Designing a nanobody against a MoaD/ThiS family protein

The target is a MoaD/ThiS family protein from Chloroflexota.

Target sequence: MRVTLFANFREHAGVKSFDLDLPACTTVQQAVEAIIQRYPALRRHWLNEAGEIHAHVHIFVNGEEYLTLPEAERTLLQPQDSLDFFPPVAGGQL

Starting nanobody, numbered sequentially along the chain: QVQLQESGGGLVQAGGSLRLSCAASGSFFRVDPFDWDRQAPGKQRELVATISRYGIAYYADSVKGRFTISRDNAKNTVYLQMNSLKPEDTAVYYCNAQIRISSTVSYDYWGQGTQVTVSS

Predicted structure:
Amino acid sequence: MRVTLFANFREHAGVKSFDLDLPACTTVQQAVEAIIQRYPALRRHWLNEAGEIHAHVHIFVNGEEYLTLPEAERTLLQPQDSLDFFPPVAGGQL
Amino acid sequence: QVQLQESGGGLVQAGGSLRLSCAASGSFFRVDPFDWDRQAPGKQRELVATISRYGIAYYADSVKGRFTISRDNAKNTVYLQMNSLKPEDTAVYYCNAQIRISSTVSYDYWGQGTQVTVSS
């Protein structure tokens, strides 16, 4: 799957985008955890102490914000899917 | 032979507007995000705006509300509409994109830059 980081997340990870090869039935939450294993500096920005995704981190699955999807962080991902990570967006064109 | 080509720069008075364009050309599968960066003399290059393949945009605080990024995926072209220009917006503006050239390979591409000069 294709992962793209935006704004200051690029600086924290040292990369703009990369391919992530995950097993079938991987959820958004599991993808976030796998990315953090690869780029540990993202953890403090993406997860709280309980391991939950911060509400101010915007994650888009094929252009759709995950919190608008029925399963939210439990949404199943496909190998061809795109994940985009944005920091808080004020007045953006969503 | 993938290339990015900027256009639309120039000289404009404060309060004026300019529209920048950047077209991707060559043989490739798709363009993922487009960015507009700028670099003023003696300063580091900074992100101005970025737009995802799906049209989701992010802006630097210094340009928010004045600049609008958009893209035409059929033309592989990104635009930056710059309104209410200030002398502080004077810089060379660079187009940047992540371009997927095969099913498994992407590279980061940069244009040559276009000068924007805002006079007081």
């Amino acid at each position: 799957m294709r992962v793209t980081l935006f704004a200051n997340f690029r600086e924290h990870a040292g990369v703009k985008s990369f391919d992530l090869d995950l097993p079938a039935c991987t959820t958004v939450q599991q993808a976030v955890e796998a990315i953090i294993q690869r780029y540990p500096a993202l953890r403090r920005h993406w997860l709280n102490e309980a391991g939950e995704i911060h509400a101010h981190v915007h994650i888009f699955v094929n252009g759709e914000e995950y919190l608008t999807l029925p399963e939210a962080e439990r949404t199943l991902l496909q190998p061809q899917d795109s994940l985009d990570f944005f920091p808080p967006v004020a007045g953006g064109q969503l | 032979q993938v290339q990015l080509q900027e256009s639309g720069g120039g000289l404009v008075q404060a309060g004026g507007s300019l529209r920048l364009s950047c077209a991707a050309s060559g043989s490739f599968f798709r363009v993922d995000p487009f960015d507009w960066d700028r670099q003023a003399p003696g300063k580091q290059r900074e992100l101005v705006a970025t737009i995802s393949r799906y049209g989701i945009a992010y802006y630097a605080d210094s340009v928010k509300g004045r600049f609008t990024i958009s893209r035409d995926n059929a033309k592989n072209t990104v635009y930056l509409q710059m309104n209410s220009l200030k002398p502080e917006d004077t810089a060379v503006y660079y187009c940047n994109a992540q371009i997927r050239i095969s099913s498994t390979v992407s590279y980061d591409y940069w244009g040559q830059g276009t000068q924007v000069t805002v006079s007081s």

Every structure and binding outcome described here is a computational prediction, not a measurement.

Q: What does T50W, in CDR2, do to the starting design?

A: Predicted binding is greatly reduced. The binder's T50 rests against target F6, an aromatic residue on a strand, and with tryptophan there the nanobody has no reliable modelled placement. The large double ring probably needs more room than this spot offers. The starting design remains the current lead.

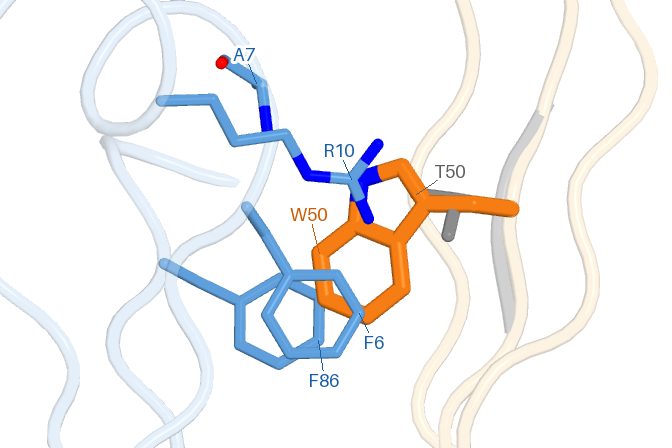
T50W laid onto the earlier design's pose near target F6, A7, R10 and F86, with the old side chain gray, the new one orange and target residues blue. Throughout, dashed lines are the polar contacts of just the one model drawn; some don't hold up in repeat predictions, and the text doesn't count them.

Q: How does Q98S, in CDR3, compare with the current lead?

A: It is predicted to bind much worse. The binder's Q98 lies against target K16 and hydrogen bonds to target S17, whereas serine only grazes these two and R2. New contacts appear elsewhere, including a salt bridge from binder D37 to target R10, but they evidently do not make up for the loss. The swap is dropped.

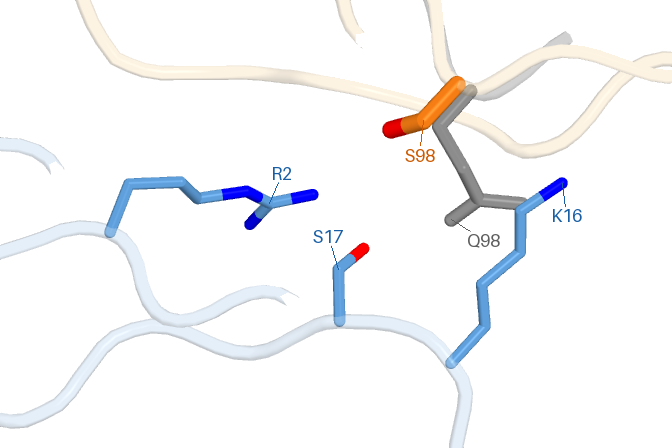
Q98S with target R2, K16 and S17.

Q: What happens with S52F in CDR2?

A: Predicted binding falls sharply, so serine stays. The binder's S52 nestles against two target rings, F6 and F86. A third ring might seem a natural partner, but this design yields no trustworthy complex, which suggests that the space suits only a small side chain.

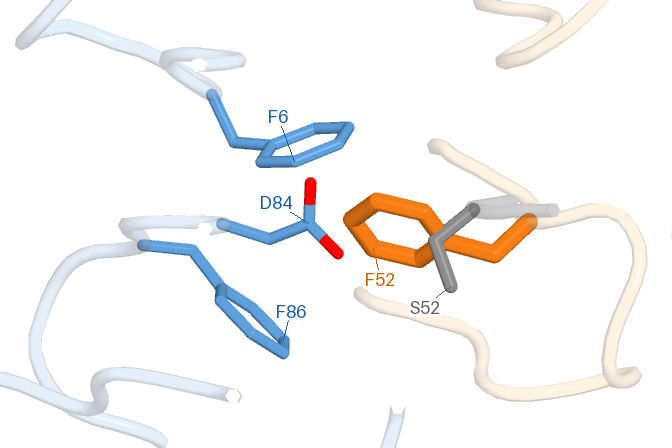
S52F with target F6, D84 and F86.

Q: How does the CDR3 swap R100H fare?

A: The design is predicted to bind worse and is set aside. The binder's R100 forms a salt bridge with target D19, despite lying near the like charge of target R2. Histidine, shorter and mostly neutral, leans on R2 but loses the bridge, and binder Q98 loses its contact with target K16. The attraction to D19 seems to outweigh the nearby repulsion.

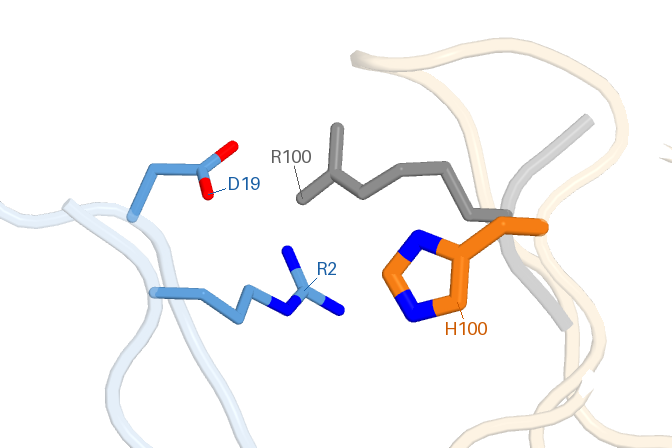
R100H with target R2 and D19.

Q: What is the effect of Y58L in CDR2?

A: Predicted binding is improved, and this design becomes the current lead. The binder's Y58 contacts target A7, F86 and P87. Leucine gives up A7 but keeps the other two, while binder L47 picks up target L94. A compact, nonpolar side chain may fit this hydrophobic patch more comfortably than tyrosine does.

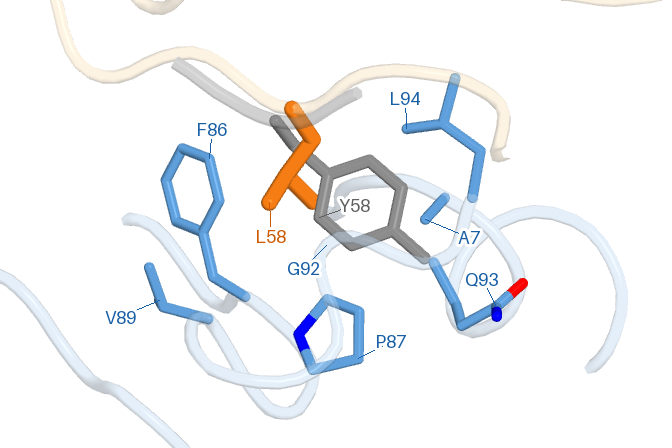
Y58L with nearby target residues, including A7, F86, P87 and V89.

Q: With L58 in place, what does R100W do?

A: It reduces predicted binding and is not kept. Tryptophan lies across target R2, S17 and F18 but cannot replace the salt bridge to D19. Hydrogen bonds from binder Q98 to target S17 and from binder S106 to target R2 also disappear, as does the new contact with target L94. Broad packing appears to be a poor trade for these polar links.

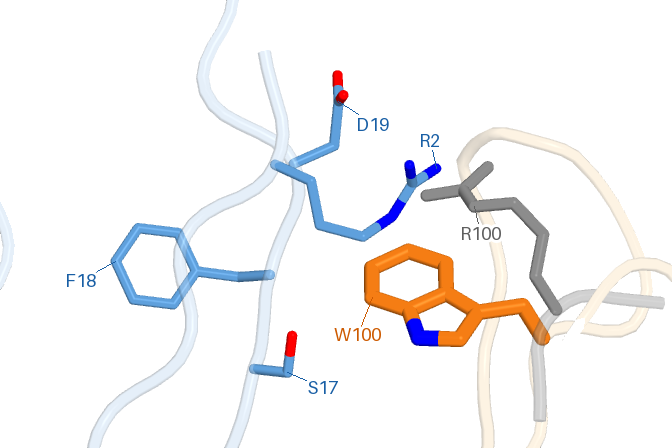
R100W with target R2, S17, F18 and D19.

Q: How does T50W behave in the design carrying Y58L?

A: Predicted binding is again far below that of the current lead. Threonine's contact with target F6 gives way to a complex that cannot be modelled with confidence. Trimming binder position 58 has apparently made no room for tryptophan, and T50 stays.

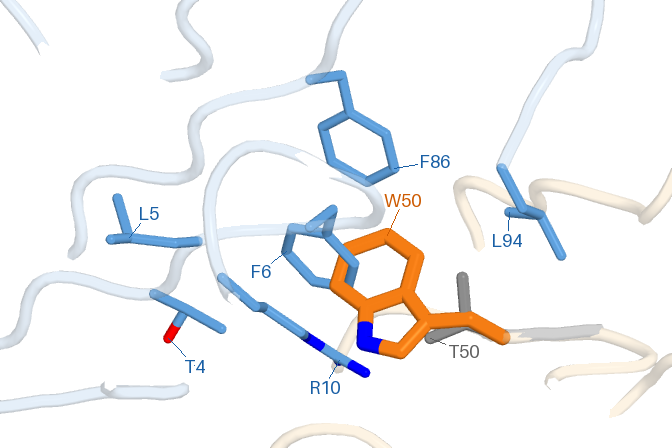
T50W laid onto the earlier design's pose, with target residues including T4, F6, R10 and F86.

Q: What comes of putting a charge in CDR2 with S52E?

A: This design is predicted to bind much worse and is discarded. Where binder S52 sits against target F6 and F86, glutamate leaves no dependable binding arrangement. As with phenylalanine, size is a likely problem, and a negative charge beside two nonpolar rings may add to it.

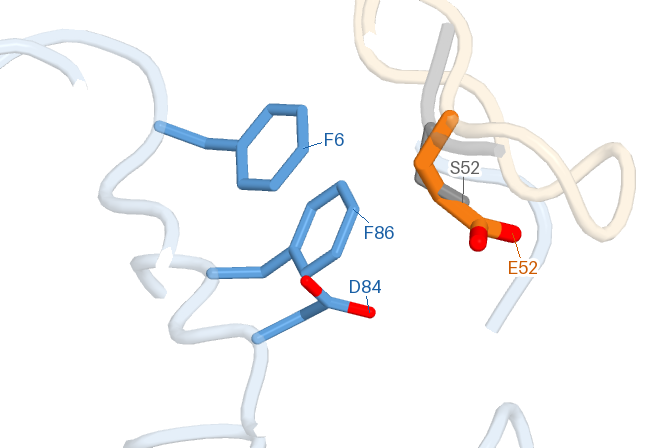
S52E with target F6, D84 and F86.

Q: How does Y54H, also in CDR2, turn out?

A: It is predicted to bind better, making Y54H/Y58L the current lead. The binder's Y54 rests on target loop residues N62 and G63 and on strand residue S82. Histidine keeps the loop contacts and hydrogen bonds to S82, so a smaller ring with polar nitrogens seems well matched to this polar site. Binder L58 also gains target V89 and A90, and binder L47 gains target A7.

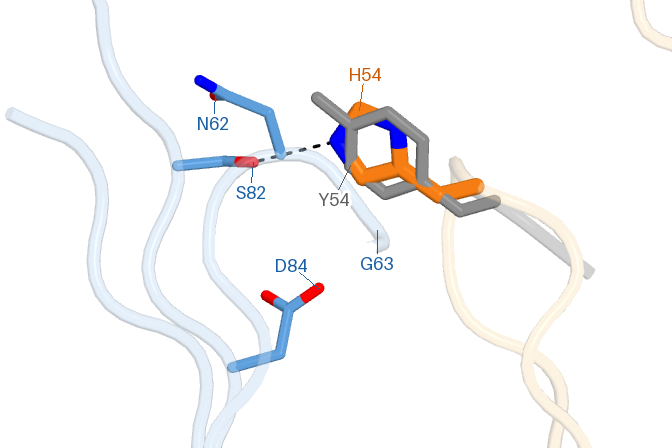
Y54H with target N62, G63, S82 and D84.

Q: What does R100W do alongside Y54H/Y58L?

A: Predicted binding is greatly reduced, and arginine stays. Binder R100 both touches target R2 and pairs with target D19, but tryptophan retains only the R2 contact. Distant contacts go too, including binder S52 with target F86 and a backbone hydrogen bond from binder Y59 to target A90. Losing the salt bridge, the common thread at this position, may unsettle the wider interface.

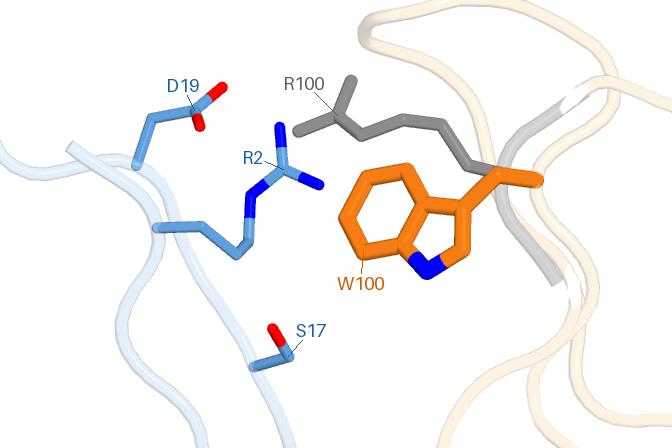
R100W with target R2, S17 and D19.

Q: What follows from H54Q in the current lead?

A: The nanobody is predicted to bind far worse, so histidine is retained. Binder H54 touches target N62 and G63 and hydrogen bonds to S82, while the glutamine design has no convincing modelled position on the target. Glutamine can also form hydrogen bonds, so the flat, rigid ring shared by tyrosine and histidine probably matters.

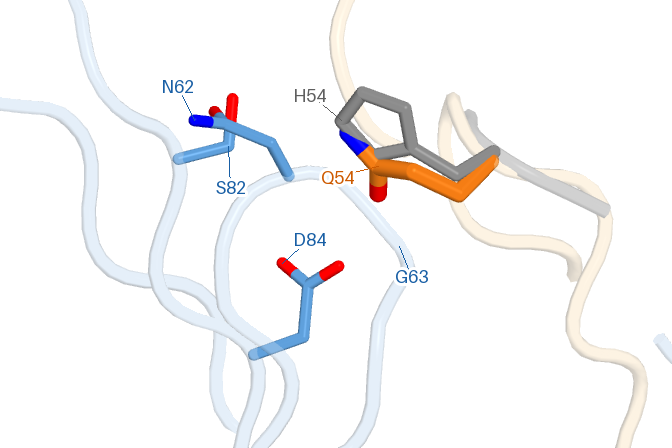
H54Q with target N62, G63, S82 and D84.

Q: Back in CDR3, how does Q98D perform?

A: Predicted binding improves, and the current lead is now Y54H/Y58L/Q98D. Aspartate gives up glutamine's contact with target K16, keeps the hydrogen bond to target S17 and adds a salt bridge to target R2. Binder R100 also stops pressing on R2. Serine is short too, yet makes neither bond, so the gain likely comes from a well-placed negative charge.

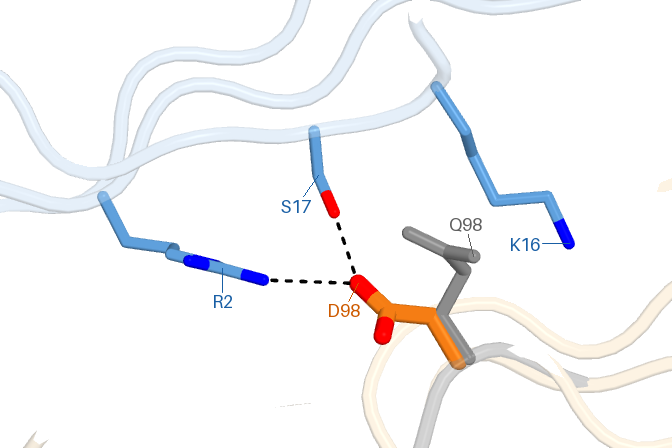
Q98D with target R2, K16 and S17.

Q: What does the CDR2 swap Y59V change?

A: This design is predicted to bind better, and Y54H/Y58L/Y59V/Q98D becomes the current lead. In the preceding lead, binder Y59 has no consistent contact with the target, and valine merely brushes target Q93. The contacts do not explain the gain.

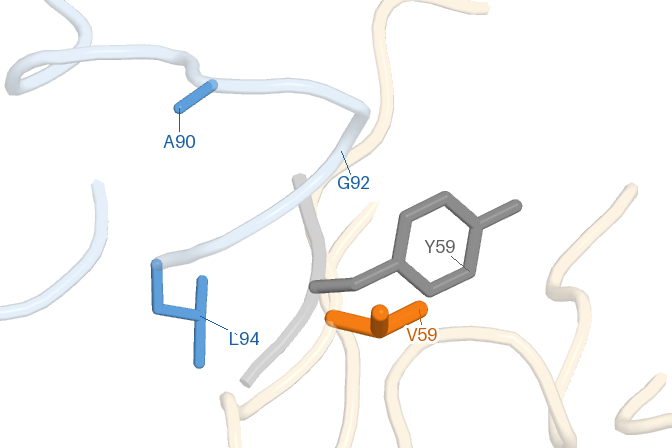
Y59V with target A90, G92 and L94.

Q: How does the current lead respond to S52T?

A: Its predicted binding drops steeply, and the swap is rejected. Threonine keeps serine's contacts with target F6 and F86 and adds D84, while binder R53 and I56 gain contacts with target S82 and G63. However, the salt bridge from binder D35 to target K16 is lost, along with binder L58's contact with target P87 and binder D98's hydrogen bond to target S17. Even one extra methyl group may shift how the nanobody sits.

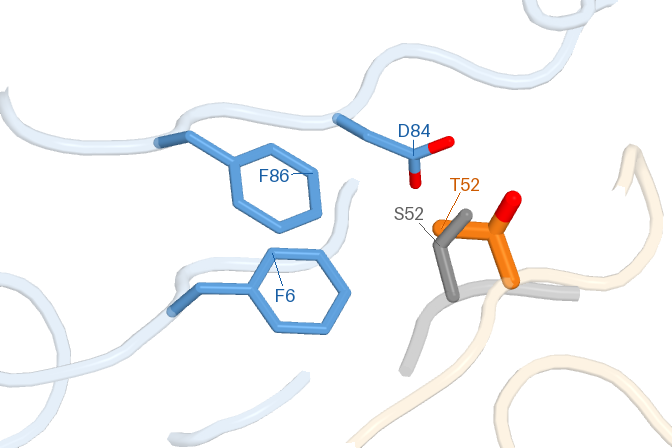
S52T with target F6, D84 and F86.

Q: And what about S52P?

A: Predicted binding is much reduced, leaving the current lead as it is. With proline replacing the binder serine beside target F6 and F86, no credible complex emerges. Proline constrains the backbone and may distort CDR2. Like every other replacement tried here, it is also bulkier than serine.

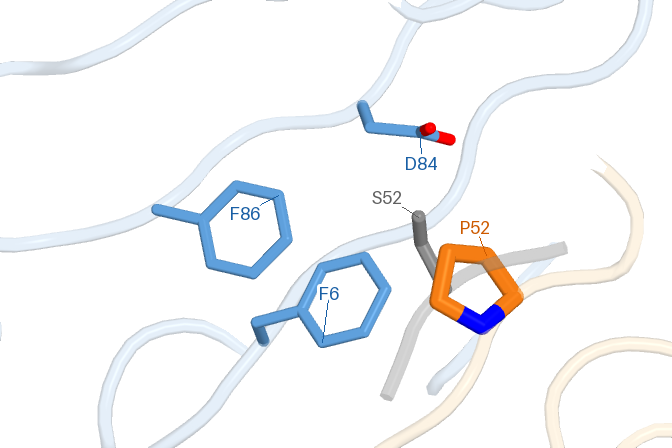
S52P with target F6, D84 and F86.

Q: What results from S106E in CDR3?

A: The design is predicted to bind far worse and is not carried forward. Binder S106 hydrogen bonds to target R2, and glutamate turns this into a salt bridge while adding a hydrogen bond to target S17. But binder D98 loses its own bridge to R2, and binder S52 loses target F86. The two acidic side chains probably compete for one arginine, so the new bridge only displaces an existing one.

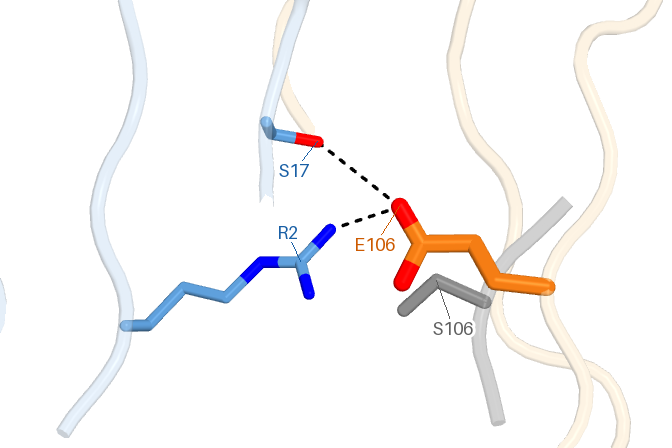
S106E with target R2 and S17.

The best design overall is Y54H/Y58L/Y59V/Q98D, which has a confidently modelled interface and is predicted to bind far better than the starting nanobody.

Its sequence is: QVQLQESGGGLVQAGGSLRLSCAASGSFFRVDPFDWDRQAPGKQRELVATISRHGIALVADSVKGRFTISRDNAKNTVYLQMNSLKPEDTAVYYCNADIRISSTVSYDYWGQGTQVTVSS

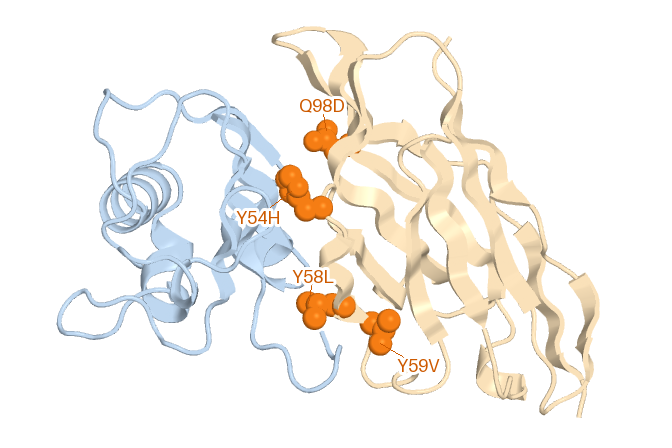
The whole final complex, with the target pale blue, the binder pale orange and side chains that differ from the start as orange spheres.

On the target's hydrophobic patch, the predictions favor compact side chains. Binder P33, T50 and S52 gather around target F6, while binder S52, I56 and L58 cover target F86. Serine is preferred to everything tried at binder position 52, threonine to tryptophan at 50, and leucine to tyrosine at 58. At 54 they favor a ring, especially histidine, which rests on target N62 and G63 and hydrogen bonds to S82. Valine is preferred at 59 for reasons that remain unclear.

On the charged part of the site, the predictions favor complementary partners. Binder D32 and D98 pair with target R2, binder D35 with target R10 and K16, binder D108 with target K16, and binder R100 with target D19. Binder N96 and S106 add hydrogen bonds to target K16 and R2. Of these binder positions, only 98, 100 and 106 are tested by swaps. The changes to avoid, by these predictions, are added bulk beside target F6, glutamine at binder position 54, serine at 98, a ring in place of R100, and glutamate at 106 when D98 already engages target R2.